Shaping a nanobody against a Kingella kingae DUF6314 protein

A surface built from beta strands poses a double chemical problem: its exposed backbone needs precisely placed hydrogen-bond partners, while its side chains need partners of matching shape and polarity. At this site on the DUF6314 domain-containing protein from Kingella kingae, aromatic and aliphatic side chains lie among charged ones, so a binder must cover the greasy groups without stranding a charge away from water.

The target sequence is: MCRLLLNQKTIMQTPLKNLWTALSQIQSVQFTAQQSNQTSHGTGTIQVQCNTAEQWIDFHETLIRNQKQRAFDIKRWQFAADHVAFCRYRNGEYESIFRFAYGEQGWQMQQEYWCEPDCYRGELQQQGDSIHLRVQIAGKNKAQIVDYVYTA

The starting nanobody is: QVQLVESGGGLAQAGGSLRLSCAASGRTSSIAAMAWFRQPPGKEREFVAAGFRRGDYTYYADSVKGRFTISRDNAKNTVYLQMNSLKPEDTAVYYCAATTYGGSVGESDYDYWGQGTQVTVSS

Co-folded model of the target and the binder:
């Protein structure tokens, strides 16, 4: 069950409650990666696991990259009253990559990202039941942009 | 650094069972996923099964699905491969592997490897 508790519904900002509801219903992802002059595509299935008491949603991802290799990953959306953190499971821990807060211009990165050696920037947009996440990676070698579209 | 040591290999008859263990030591808190690969005689090393250190994520090669089960004991930093309904084609050196991030069926995604343990299944 991914339903928020009553006190969480009272405290959590409306855009965050809407995002929680949309993320809890995700079943699939499509992504496009651009690096240098090359574009690649991938698809995947998402199994959602929620913890309402700790206020997180985990995406259990099974991805097919370049139509060949299956990959598995965990992503976490960690909620608070006024922001959500997008995390990767790495080094045995959930590593926060982006913090997003909702303001007058929509979802905005709240947290300064750390560049070492690559800098990460994210853009988040909710379009109805679809969630769009753009990840930009700027490193010594090359820039990479990955566009994820999560759908129910 | 992470060191991996496999054990539990040996001889089995077709239809039998074996349980492999892979004990991790060193900086084991950095491990995100562990996997089993195998190298049959005269063939390339191939993916068998994988699981995340956290959650119920398990993944299997089609050839072993339903017969093999990967499991873990995080307190002991150990992953297991329960192999049931063994077939002669399961004969291989079985390797344990670990990664600090997500996994895949590709061996190049794994940072740490054990020495391997021989499994031989006779008819």
């Amino acid at each position: 069950m991914c339903r928020l508790l009553l006190n969480q519904k009272t405290i959590m900002q409306t855009p965050l409650k809407n995002l929680w509801t949309a993320l809890s219903q995700i079943q699939s992802v499509q992504f496009t990666a651009q690096q240098s002059n090359q574009t690649s595509h991938g698809t995947g299935t998402i199994q959602v696991q929620c913890n309402t008491a700790e206020q997180w949603i985990d995406f259990h991802e099974t991805l097919i990259r370049n139509q060949k290799q299956r990959a598995f990953d965990i992503k976490r959306w960690q909620f608070a009253a006024d922001h959500v953190a997008f995390c990767r499971y790495r080094n045995g821990e959930y590593e926060s990559i982006f913090r997003f807060a909702y303001g007058e211009q929509g979802w905005q990165m709240q947290q300064e990202y750390w560049c070492e050696p690559d800098c990460y920037r994210g853009e988040l947009q909710q379009q109805g039941d679809s969630i769009h996440l753009r990840v930009q990676i700027a490193g010594k070698n090359k820039a990479q942009i990955v566009d994820y579209v999560y759908t129910a | 650094q992470v060191q991996l040591v496999e054990s539990g290999g040996g001889l089995a008859q077709a239809g039998g069972s074996l349980r492999l263990s892979c004990a991790a030591s060193g900086r084991t808190s950095s491990i995100a996923a562990m996997a089993w690969f195998r190298q049959p005689p005269g063939k390339e090393r191939e993916f068998v099964a994988a699981g995340f250190r956290r959650g119920d994520y398990t993944y299997y090669a089609d050839s072993v699905k339903g017969r093999f089960t990967i499991s873990r004991d995080n307190a002991k930093n150990t992953v297991y491969l329960q192999m049931n309904s063994l077939k002669p084609e399961d004969t291989a050196v079985y390797y344990c592997a670990a990664t600090t991030y997500g996994g895949s069926v590709g061996e190049s995604d794994y940072d740490y490897w054990g020495q391997g343990t021989q499994v031989t299944v006779s008819s």

Residues are numbered sequentially along each chain, not by an antibody scheme. Every structure and every change in binding described here is a prediction, and none has been measured.

At the start, the binder's CDR3 forms backbone hydrogen bonds from G103 to target F72, from V105 to target R70 and from T100 to target N91. In CDR2, F52 lies against target F72, D73, I74 and Y89, while framework residues F47 and Y59 also meet target F72. CDR1 rests beside target Y89 and N91.

Round 1 tries S30T/I31R in CDR1, and predicted binding is far weaker. Binder S30 originally rests against target N91, and I31 only grazes target Y89 and G92. The variant cannot be placed reliably, so its contacts are unknown and neither replacement can be singled out.

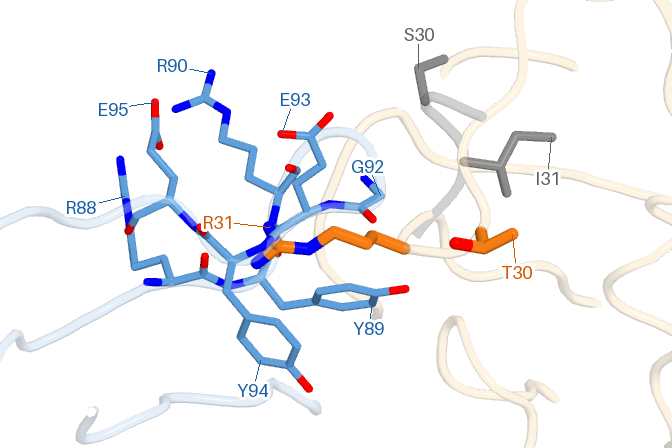
S30T/I31R is overlaid on the earlier pose near target Y89, R90 and G92, with old side chains gray, new ones orange and target residues blue. In every panel, a dashed line is a polar contact in that particular model; some don't hold up in repeat predictions, and the text doesn't count them.

Round 2 makes S30K alone, which scores far below the running best, still the starting design. A small hydroxyl side chain beside target N91 gives way to a long, positive one, and no dependable pose emerges. This loop of the target may be a poor place for added positive charge.

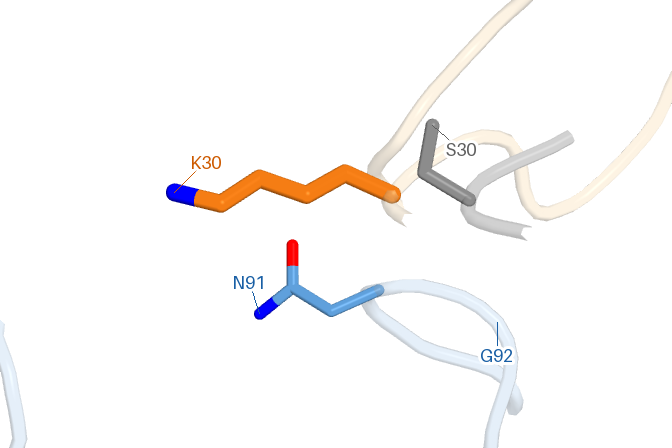
S30K is shown beside target N91 and G92.

In round 3, F52W/G106R gives a much poorer predicted binder. F52 sits centrally against target F72 through I74 and Y89, whereas G106 in CDR3 just brushes target Q69. Tryptophan could be too bulky, or arginine unwelcome near target R70, but the pose is too uncertain to decide.

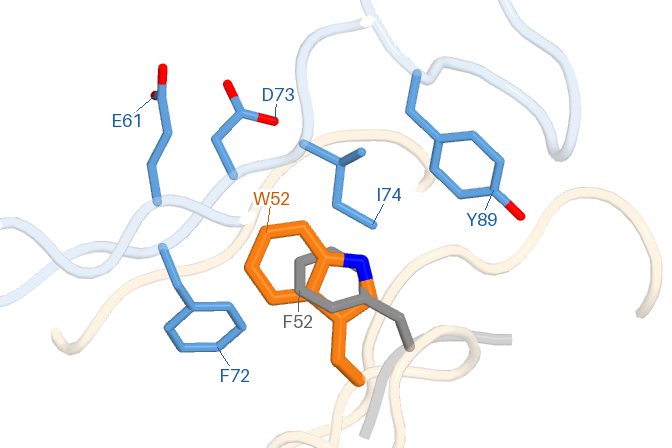
F52W is shown among target F72, D73, I74 and Y89.

Round 4, I31V/Y59G, is predicted to be severely damaging. The first replacement trims a marginal CDR1 contact, and the second removes a framework ring from target F72. Losing the ring seems the likelier cause, although the two are not separated and the variant has no trustworthy pose.

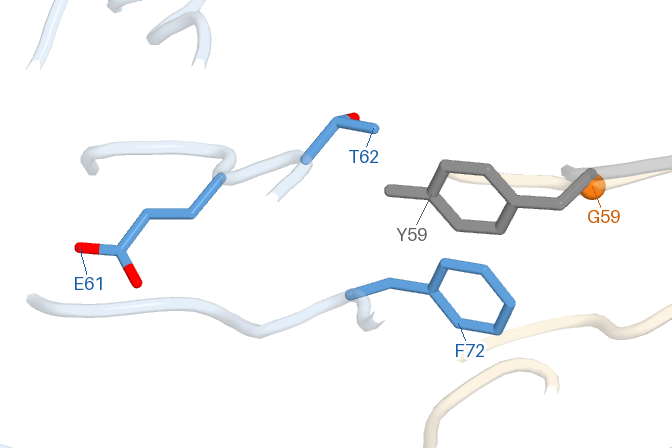
Y59G is overlaid on the earlier pose near target E61, T62 and F72.

With R54P/T100G in round 5, predicted binding is weaker. R54 in CDR2 lies against target Y89 and Y94, close to the like charge of target R76, and T100 holds target N91. The new contacts are uncertain, but any relief from repulsion may be outweighed by lost packing or altered loop flexibility.

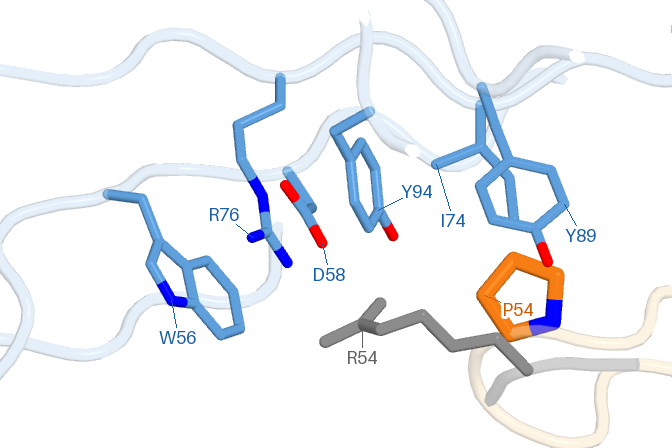
R54P is shown with target R76, Y89 and Y94.

Round 6 introduces F52L/S104L and scores far below the running best. It takes away both the central ring of F52 and the hydroxyl of S104, a CDR3 residue that hydrogen-bonds to target Q69 and touches A71. Either loss could matter, and there is no reliable pose to show what the leucines do.

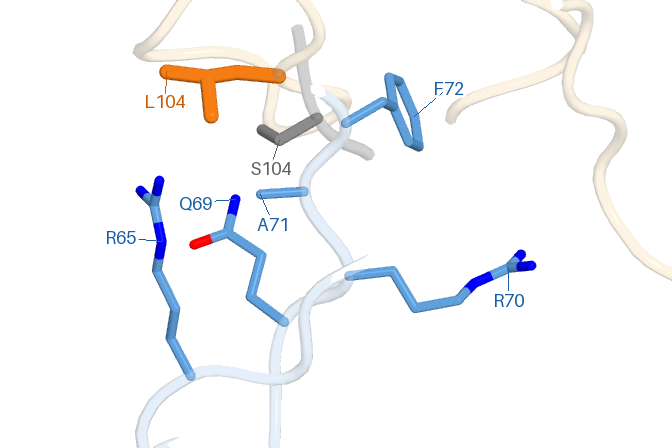
S104L is overlaid on the earlier pose beside target Q69, R70 and A71.

Round 7 tries S29F/A33F in CDR1, and predicted binding is far stronger. Position 29 only skims target N91 and G92, before and after. A33 has no steady contact, but F33 reaches target F72 and I74, which suggests that covering this hydrophobic pair drives the gain, though neither replacement is tested alone. Binder F52 shifts from target F72 and D73 toward H60, and binder Y57 gains a hydrogen bond to target Q49. Both replacements enter the running best.

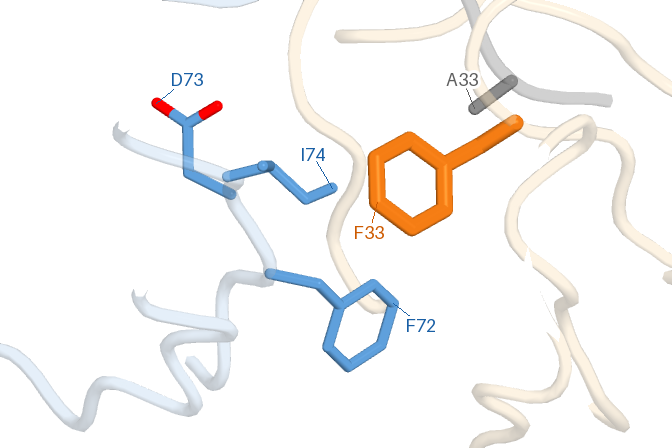
A33F is shown with target F72, D73 and I74.

In round 8, S30T is predicted to be tolerated, with no clear gain, and is not kept. Serine's contact with target N91 loosens to a glancing touch on N91 and G92. This points toward I31R as the trouble in round 1, although the surrounding design has since changed.

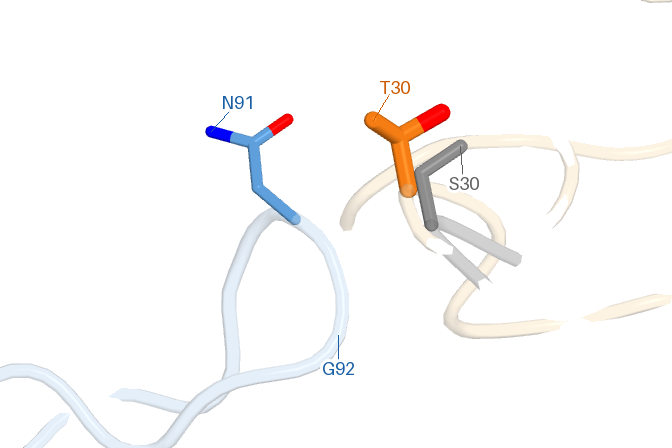
S30T is shown next to target N91 and G92.

Round 9, S104Q, yields a poorer predicted binder. Serine at this stage touches target A71, whereas glutamine reaches target L63 and D73 and hydrogen-bonds to R65 and Y148. The backbone pairing also changes: binder G103 gives up target F72 to Q104, G102 bonds to target I74 and Y89, and Y60 loses its bond to target R70. The rearrangement apparently costs more than the new contacts return.

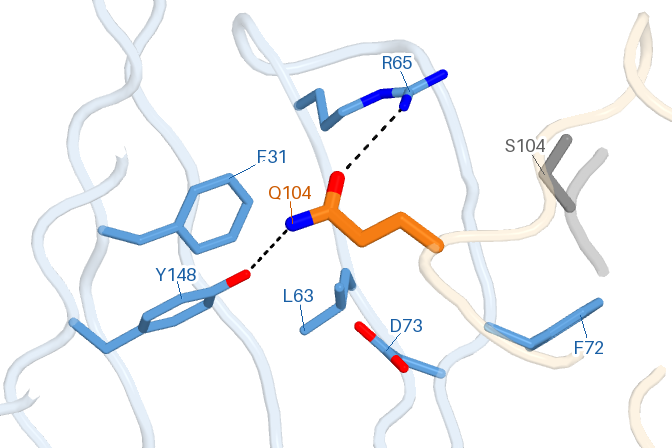
S104Q is shown near target L63, R65, D73 and Y148, with the old binder overlaid on the new pose.

Round 10 combines F29Y/G103T, and predicted binding is much weaker, with no dependable pose. F29 is peripheral, near target N91 and G92, but G103 pairs its backbone with target F72. A branched side chain could disrupt that close approach, though F29Y may contribute.

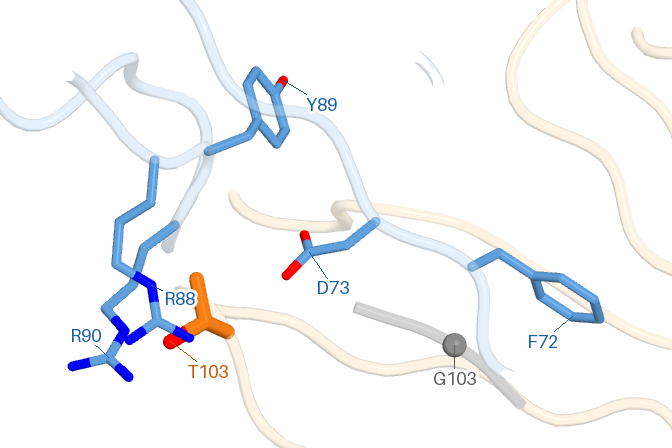
G103T is overlaid on the earlier pose near target F72, D73 and Y89.

In round 11, Y101G/G106D in CDR3 scores above the running best. Y101 by now only grazes target Y89 and R90, as does the glycine, so the ring appears dispensable. D106 turns a faint contact with target Q69 into a hydrogen bond, and binder F33 extends onto target D73. The new bond is a plausible reason, but the credit belongs to the pair, and both are carried forward.

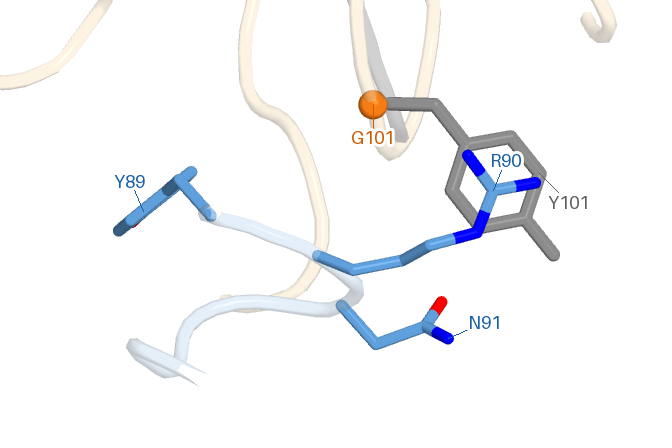
Y101G is shown beside target Y89, R90 and N91.

Round 12 makes G103I, which is predicted to be severely damaging. The backbone bond to target F72 can no longer be assessed, because the variant has no reliable placement. Together with round 10, this suggests that the pairing needs glycine's small size or conformational freedom.

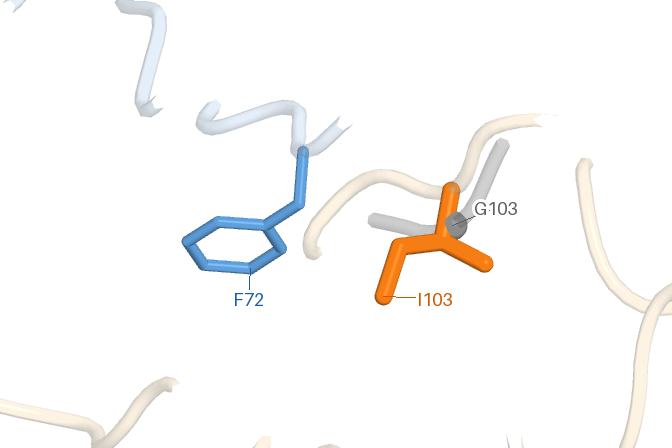
G103I is shown with target F72.

S30L in round 13 leaves predicted binding about the same and is not adopted. Leucine rests on target N91 as serine does. Since threonine and leucine are both accepted, charge may explain the lysine result better than size, with the caveat that lysine is tried only in the starting design.

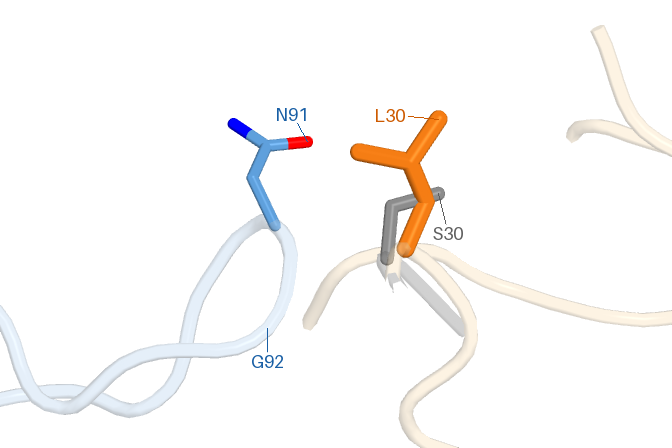
S30L is shown near target N91 and G92.

Round 14 tries Y57F in CDR2 and gives a better predicted binder. The tyrosine touches target Q47 and H60 and hydrogen-bonds to Q49. Without its hydroxyl, the ring lies against target H60, E61, F72 and I74, probably because it is now freer to settle on the hydrophobic patch. Binder Y59 gains contact with target T62 and R70, while binder F52 leaves target H60 and binder Y60 loses its bond to target R70. Y57F joins the running best.

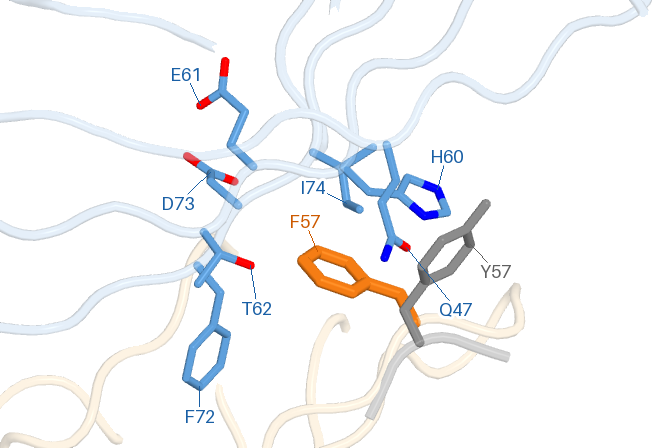
Y57F is shown among target Q47, H60, E61, F72 and I74.

Round 15, D56G/G102R, scores about level with the running best and is set aside. Position 56 in CDR2 has no steady contact in either form. In CDR3, G102 only brushes target F72 and D73, whereas arginine lies against D73. Binder F52 and Y60 recover their contacts with target H60 and R70, but binder Y59 loses its packing on target T62 and R70.

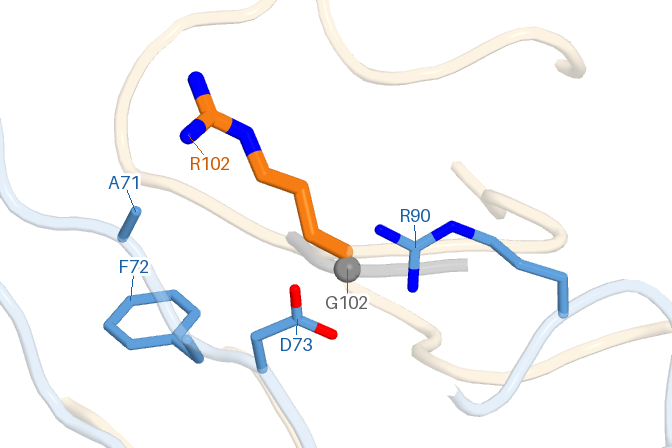
G102R is shown with target A71, F72, D73 and R90.

Round 16 isolates G102R, and predicted binding is again essentially unchanged. The same contacts are traded, and binder T100 adds a hydrogen bond to target N91. Gains and losses seem to cancel even with arginine beside the target's acidic D73, and D56G appears to matter little. The replacement is not kept.

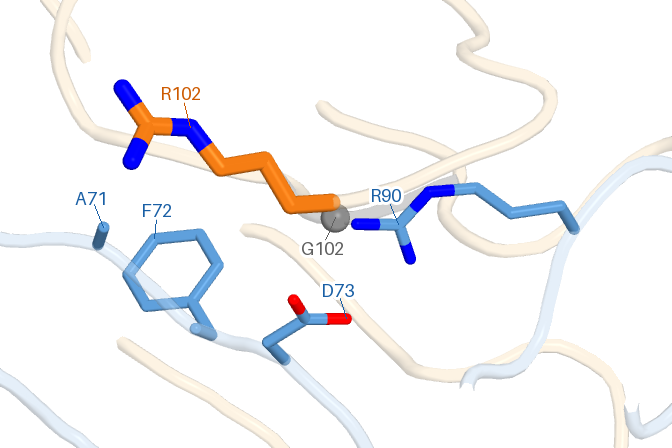
G102R alone is shown near target F72, D73 and R90.

The best design overall carries S29F/A33F/Y57F/Y101G/G106D. It is a far better predicted binder than the start, and its interface is modelled with confidence.

Its sequence is: QVQLVESGGGLAQAGGSLRLSCAASGRTFSIAFMAWFRQPPGKEREFVAAGFRRGDFTYYADSVKGRFTISRDNAKNTVYLQMNSLKPEDTAVYYCAATTGGGSVDESDYDYWGQGTQVTVSS

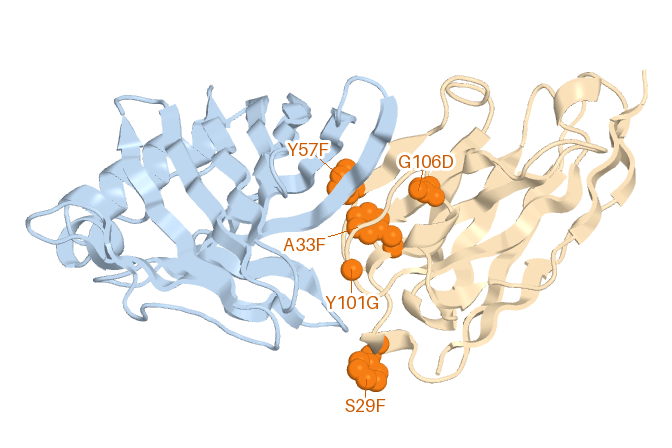
The whole final complex shows the target in pale blue and the binder in pale orange, with side chains that differ from the start as orange spheres.

Against this target, the predictions favor an aromatic cluster around target F72 and I74, supplied by binder F33, F47, F52, F57 and Y59, with phenylalanine preferred to tyrosine at 57. They also favor keeping the CDR3 backbone paired, through T100 with target N91, G103 with target F72 and V105 with target R70. That arrangement appears to suit glycine at 103 and a small residue such as serine at 104. Aspartate at 106, facing target Q69, is favored in combination with glycine at 101.

Binder positions 30, 56 and 102 accept some variation without predicted gain. The changes to avoid are branched side chains at 103, longer ones at 104 and probably positive charge at 30 or 31. Replacing the rings at 52 or 59 also looks risky, although that evidence comes only from paired replacements.